# Substitutions in a nanobody against an antirepressor C-terminal domain protein

The target is an antirepressor protein C-terminal domain-containing protein from a termite gut metagenome.

Target sequence: METGITLQQMDALKCAIGYRPYRVENGIHVSTRNWCGYRQEMPFWEDLVVKGYATKRLHRLFNETVYSLSESGIKYLENVLSVKIKIS

Starting nanobody, numbered sequentially like the target: DVQLVESGGGLVQAGGSLRVSCAASGRTISTYHIGWFRQAPGKEREFVAAIIWDTGRTYYADSVKGRFTISRDSAKNTVYLQMNSLKPEDTAVYYCAAAKAITIDYLVRPEKQNYWGQGTQVTVSS

Predicted starting complex, target first:
């Protein structure tokens, strides 16, 4: 059963991996990052963490909360966009 | 391949300003994030600043916050480091580097950089 997320959350997942539809080749998007950092916790990302689509950690040097897609978050995004995502 | 060429280093008095540039060539830089590192004599290469190519978000070492500004000109594939309020301890060879910043930690780790420029000397006299 699909767990619904907002457009803001979908955009956040895409942004964290630098998703660009024109870079999809043979059904594969190669992403060179899996993170997005903020100076404070963000409620829309915290909801993604609760749903299991993201993880978070504190980055001490920059004093930021850093969110990344979990394996489940990547699979969710692959299903919605009908692409394979490779973090490389 | 990515090639990185620094320029703009020189001798400047304490309290002065200097801008160094990093010209990227050979292809689009959108898959790599660009940062500046520096190495003073007898010290290890250390992180100075980075800019995220697509979002434009910037990151700085604590030692340069408020004094240095990293920016870019996408039309020229060039990244700049504006260094204000320079101190003698800023004396170093400044290196431009490019990385696939798979995690945020890659921005600050010299061993995670995929490409390096040749370096440009910045000397701050007292």
């Amino acid at each position: 059963m699909e767990t619904g997320i907002t457009l803001q959350q979908m955009d956040a997942l895409k942004c964290a991996i630098g998703y660009r539809p024109y870079r999809v080749e043979n059904g594969i998007h190669v992403s060179t990052r899996n993170w997005c950092g903020y100076r404070q916790e963000m409620p829309f990302w915290e909801d993604l963490v609760v749903k299991g689509y993201a993880t978070k950690r504190l980055h001490r040097l920059f004093n930021e909360t850093v969110y990344s897609l979990s394996e489940s978050g990547i699979k969710y995004l692959e299903n919605v966009l009908s692409v394979k995502i490779k973090i490389s | 391949d990515v090639q990185l060429v620094e320029s703009g280093g020189g001798l400047v008095q304490a309290g002065g300003s200097l801008r160094v540039s990093c010209a990227a060539s050979g292809r689009t830089i959108s898959t790599y994030h660009i940062g500046w590192f520096r190495q003073a004599p007898g010290k290890e290469r250390e992180f100075v600043a980075a800019i995220i190519w697509d979002t434009g978000r910037t990151y700085y070492a604590d030692s340069v916050k408020g004094r240095f500004t990293i920016s870019r000109d996408s039309a020229k594939n060039t990244v700049y480091l504006q260094m204000n309020s320079l101190k003698p301890e800023d004396t170093a060879v400044y290196y431009c580097a490019a990385a696939k910043a798979i995690t945020i930690d890659y921005l600050v780790r010299p061993e995670k950089q995929n490409y390096w420029g040749q370096g440009t000397q910045v000397t701050v006299s007292s």

All structures and effects described here are computed, and none has been confirmed by experiment.

## Around the target's Trp35 and Thr32

The first candidate carries I52R in CDR2, and its predicted effect on binding is strongly detrimental. The binder's Ile52 packs against the target's Trp35, whereas the arginine variant cannot be placed with confidence. A long, charged side chain probably fits poorly against this aromatic surface.

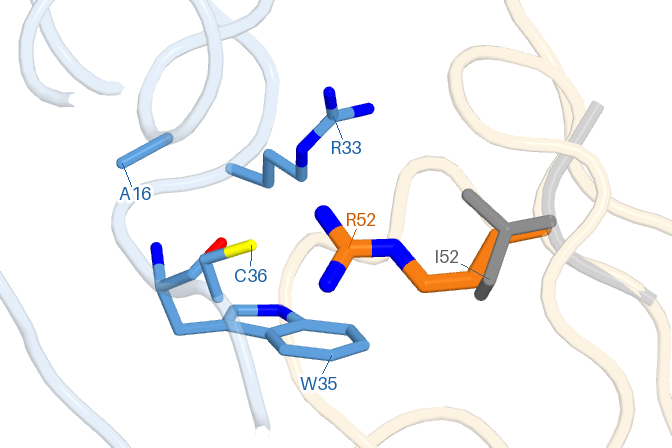
I52R near the target's Arg33 and Trp35, with the variant laid onto the earlier pose, the old side chain in gray, the new in orange and target residues in blue. In every panel, a dashed line is a polar contact in that particular model; the discussion ignores those that don't recur across predictions.

Pairing T31D in CDR1 with I102D in CDR3 is predicted to impair binding severely. The binder's Asp31 gains a salt bridge to the target's Arg23. At position 102, however, aspartate keeps only the backbone hydrogen bond to the target's Asn34, losing isoleucine's bond to Thr32 and its contact with Ser88. Those losses may outweigh the gain, though neither substitution is tested alone.

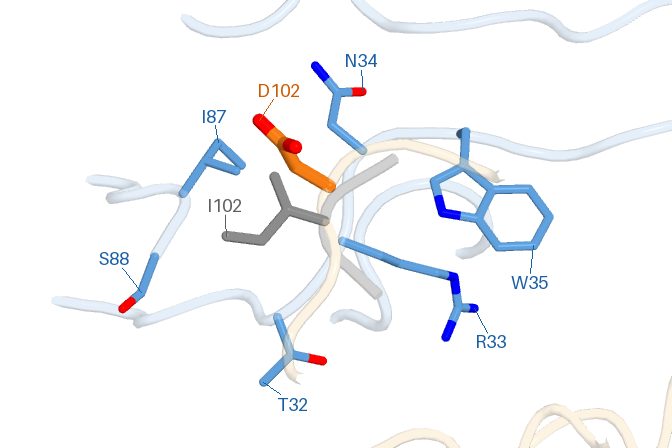
I102D with the target's Thr32, Asn34 and Ser88.

With Y59I in CDR2, the binder is predicted to fall far below the best design so far. Its Tyr59 lies against the target's Trp35, Phe62 and Glu64 and hydrogen-bonds to that glutamate. Isoleucine has neither ring nor hydroxyl, and no reliable pose emerges, suggesting that hydrophobicity alone is insufficient.

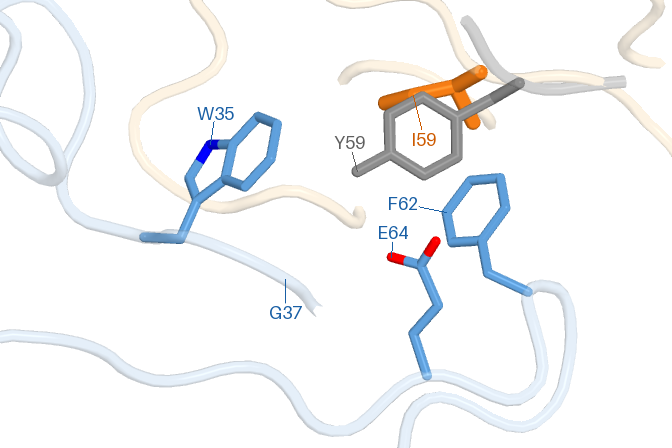
Y59I with the target's Trp35, Phe62 and Glu64.

## The target's arginines and the Phe62 patch

After D54N in CDR2, the modelled interface is plausibly less stable. The binder's Asp54 forms salt bridges with the target's Arg20 and Arg33, while asparagine offers only a hydrogen bond to Arg33. Elsewhere, the binder's His33 gains contact with that arginine, and its Ile102 loses a backbone bond to the target's Thr32. Because the side chains are similar in size, charge is the likely issue.

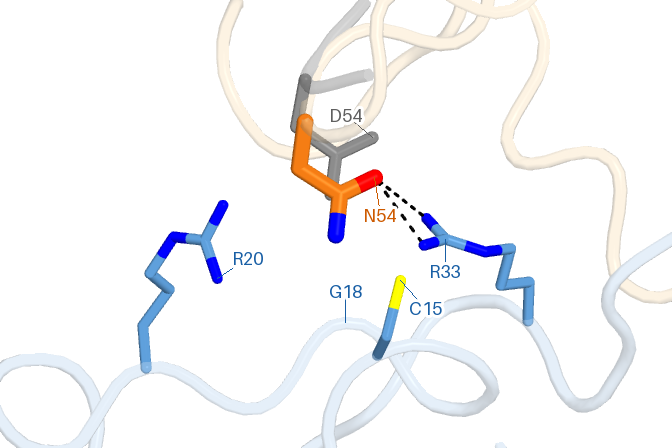
D54N with the target's Arg20 and Arg33.

The combined effect of Y59G and the CDR3 substitution K100Y on predicted binding is very unfavorable. The binder's Gly59 only grazes the target's Leu61 and Phe62, while Tyr100 rests on the target's Thr32 as lysine did. Hydrogen bonds to the target's Arg23, Thr32 and Gly37 also disappear. Given the Y59I result, the missing ring at 59 is the likelier cause, but K100Y may contribute.

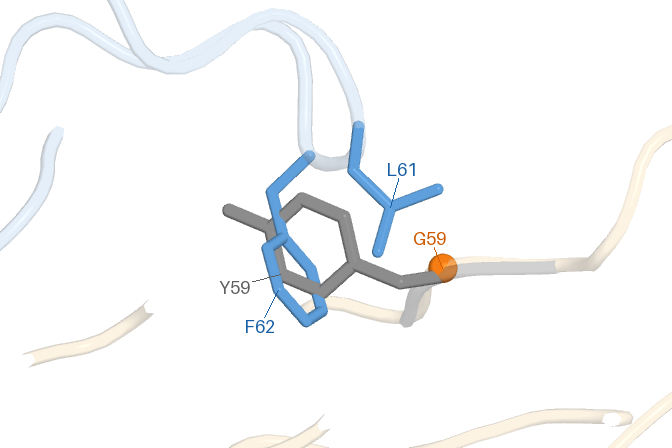
Y59G near the target's Leu61 and Phe62, with the old binder laid onto the new pose.

Next comes D105R in CDR3, which weakens predicted binding. The binder's Asp105 forms a salt bridge with the target's Arg57 and a hydrogen bond with its His59. Arginine still touches the histidine but brings two positive charges together, so attraction presumably becomes repulsion. The binder's own Arg57 also loses its bond to the target's Gly37 backbone.

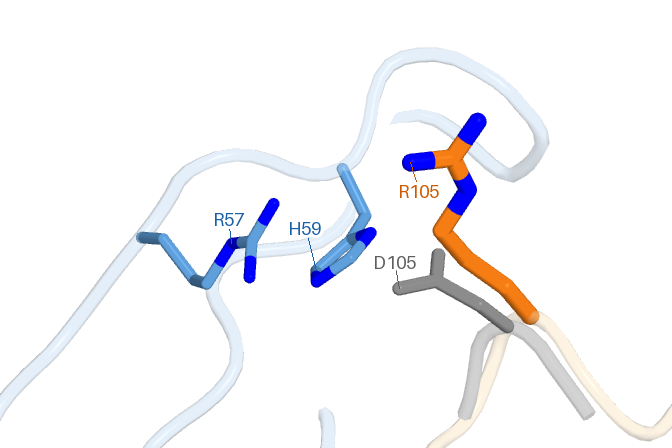
D105R with the target's Arg57 and His59.

With Y59K and the CDR3 substitution T103Y in place, the binder is expected to underperform the best design so far by a wide margin. No trustworthy pose is found. The binder's Thr103 only brushes the target's Trp35, whereas Tyr59 is well engaged. Losing that tyrosine could again explain the result, although added bulk at 103 may also matter.

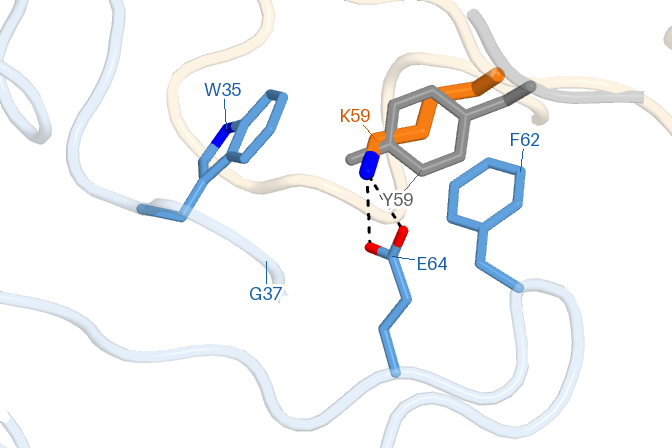
Y59K with the target's Trp35, Phe62 and Glu64.

## Opposite the target's Arg23 and Glu64

After T31Y in CDR1, the modelled interface is plausibly more stable. The binder's Tyr31 keeps threonine's backbone hydrogen bond to the target's Thr32 and adds packing against both Thr32 and Arg23. Aromatic rings sit well along arginine side chains, which may explain the gain. T31Y is carried forward.

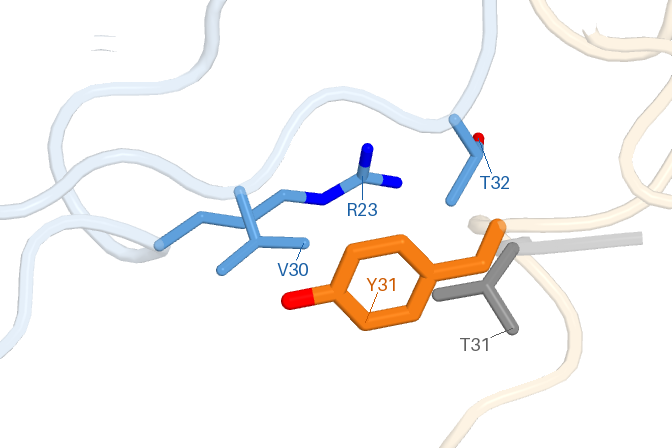
T31Y with the target's Arg23 and Thr32.

The predicted effect of R57K in CDR2 is favorable. The binder's Arg57 forms a salt bridge with the target's Glu64 but lies near the target's positive Arg39. Lysine keeps the bridge without that close approach, and restores a hydrogen bond to the target's Gly37 backbone seen in the starting design. Its smaller charged group probably fits better here, and R57K joins the best design so far.

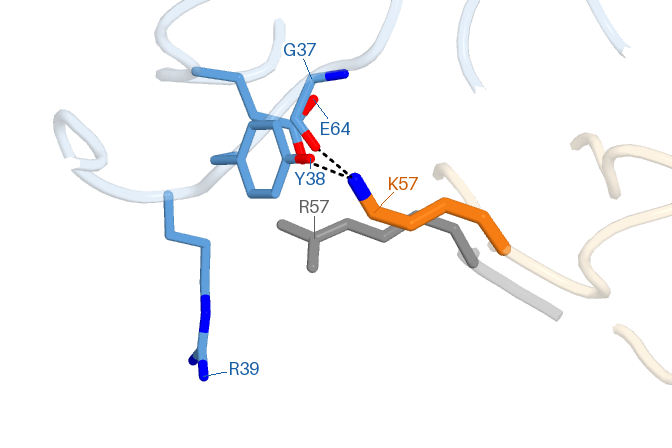
R57K with the target's Gly37, Arg39 and Glu64.

Removing a hydroxyl through Y31F leaves predicted binding about where it was. The binder's Phe31 makes the same contacts with the target's Arg23 and Thr32 as tyrosine, so the ring appears to be what matters. Tyr31 stays.

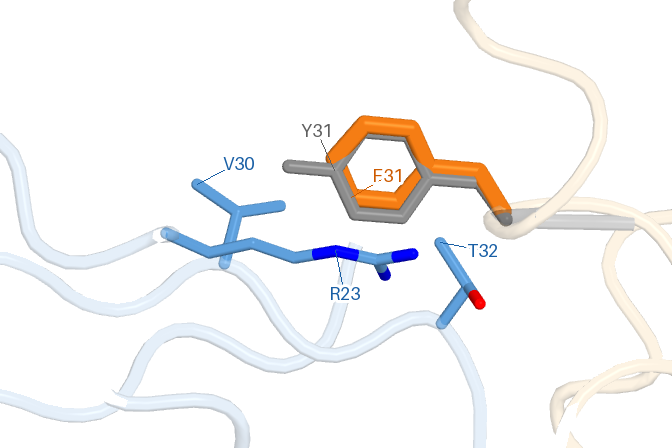
Y31F with the target's Arg23 and Thr32.

## Along the binder's CDR3

With I104A and L107E together, the binder is predicted to trail the best design so far by a long way. Its Ile104 contacts the target's Trp35, His59, Phe62 and Val66, but alanine reaches only Trp35. Glu107 still touches that tryptophan, placing a charge where leucine was, and the binder's Asp105 loses its hydrogen bond to the target's His59. Either reduced packing or the new charge could be responsible.

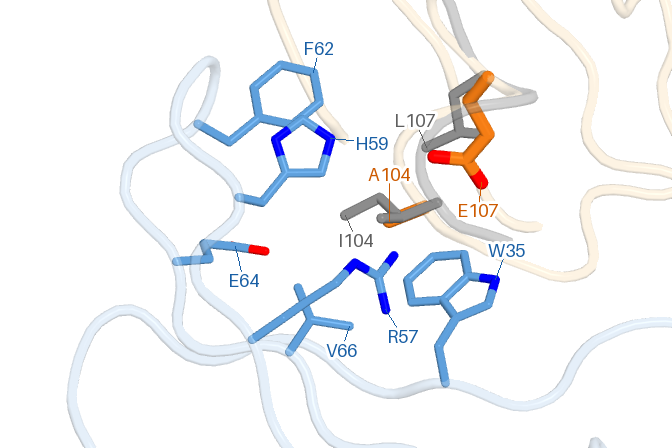
I104A and L107E with the target's Trp35, His59, Phe62 and Val66.

After A99G and A101S, the modelled interface is plausibly more stable. The binder's Ser101 retains alanine's backbone hydrogen bond to the target's Trp35 and now also packs against that residue. Position 99 has no persistent target contact before or after, though glycine might help the loop settle. Credit belongs to the pair, and both are carried forward.

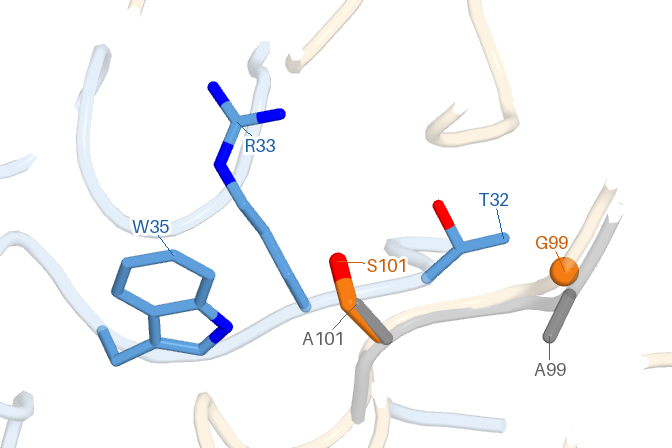
A101S and A99G with the target's Thr32, Arg33 and Trp35.

The effect of V108T on predicted binding is neutral. Threonine has nearly the shape of valine and lies against the same target residues, Leu61 and Phe62. This spot seems to tolerate a hydroxyl without benefiting from it, and the binder keeps Val108.

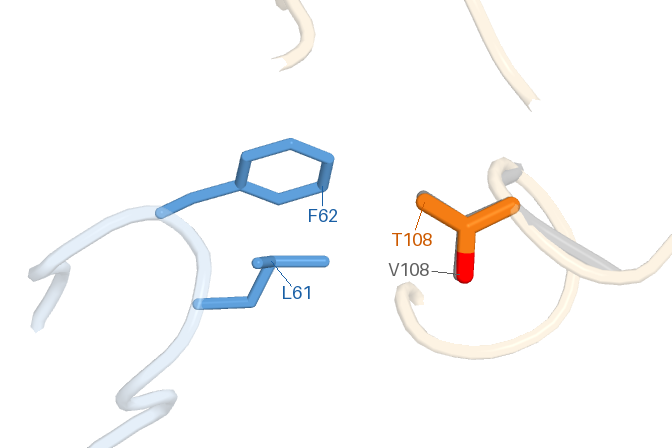
V108T with the target's Leu61 and Phe62.

## Beside the target's Arg33 and Ser88

Tried on the current best design, D54N lowers predicted binding, as it did earlier. The binder's Asp54 both packs against the target's Arg20 and forms salt bridges with Arg20 and Arg33, while asparagine again makes only a hydrogen bond to Arg33. Agreement across different backgrounds strengthens the case for a negative charge here.

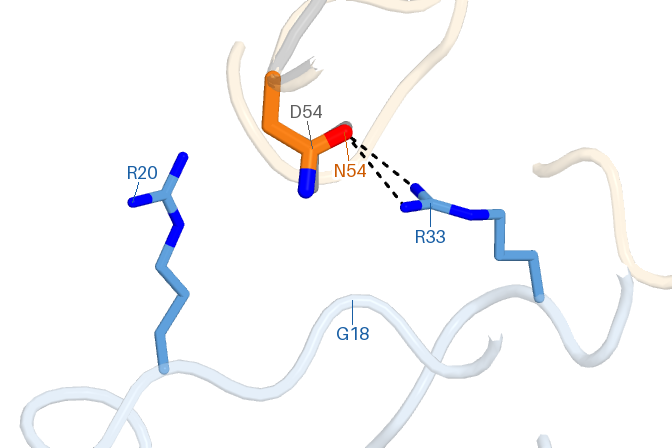
D54N with the target's Gly18, Arg20 and Arg33.

With T55I in CDR2, the binder is predicted to roughly match the best design so far. Its Thr55 skims the target's Cys15 and Arg33, and isoleucine adds only a glancing contact with Arg20. The position is probably too peripheral for extra hydrophobicity to help, so Thr55 remains.

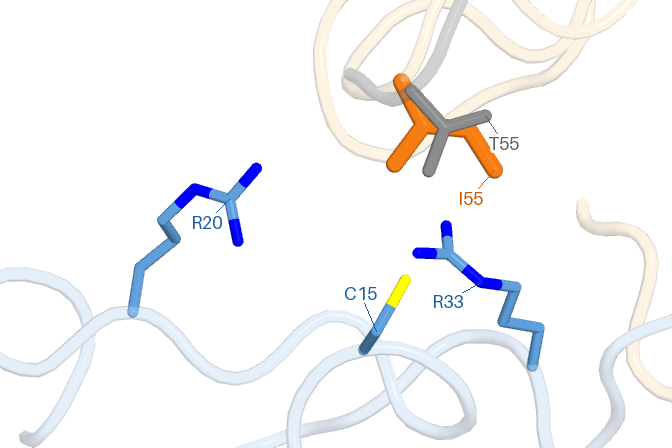
T55I with the target's Cys15, Arg20 and Arg33.

After K100R in CDR3, the modelled interface is plausibly as stable as before. Arginine keeps lysine's contact with the target's Thr32 and also reaches the target's Ser88, hydrogen-bonding to its backbone. The binder's Ser101 gains a backbone bond to Thr32 as well. The contacts do not explain why these additions bring no benefit, and Lys100 stays.

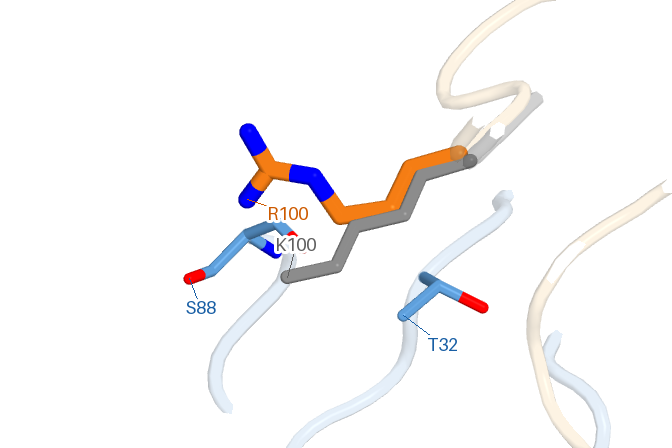
K100R with the target's Thr32 and Ser88.

## The complete interface

The best design overall carries T31Y, R57K, A99G and A101S. It is predicted to bind far better than the starting nanobody, with a confidently modelled interface.

Final sequence: DVQLVESGGGLVQAGGSLRVSCAASGRTISYYHIGWFRQAPGKEREFVAAIIWDTGKTYYADSVKGRFTISRDSAKNTVYLQMNSLKPEDTAVYYCAAGKSITIDYLVRPEKQNYWGQGTQVTVSS

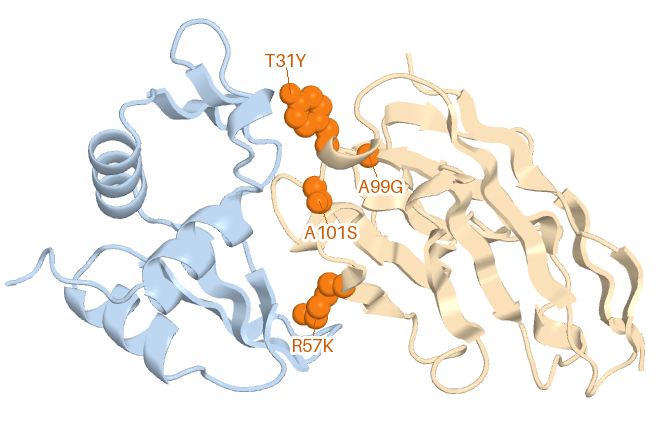
The final complex, with the target in pale blue, the binder in pale orange and side chains that differ from the start as orange spheres.

The predictions favor a binder that covers the target's Trp35 and Phe62 patch with Ile52, Tyr59, Ile104 and Leu107, while Ile102 pairs its backbone with the target's Thr32 and Asn34. They also favor an aromatic ring at binder position 31 against the target's Arg23, and Gly99 together with Ser101 in CDR3.

Around that core, the preferred charges complement the target: Asp54 faces its Arg20 and Arg33, Asp105 faces its Arg57, and Lys57, preferred over arginine, faces its Glu64. Binder positions 55, 100 and 108 accept the modest changes tried singly, without predicted gain.

The predictions argue against arginine at binder position 52, losing the tyrosine at 59, and neutralizing Asp54 or reversing the charge of Asp105. On the less direct evidence of paired substitutions, they also discourage shrinking Ile104 and placing acidic side chains at 102 or 107.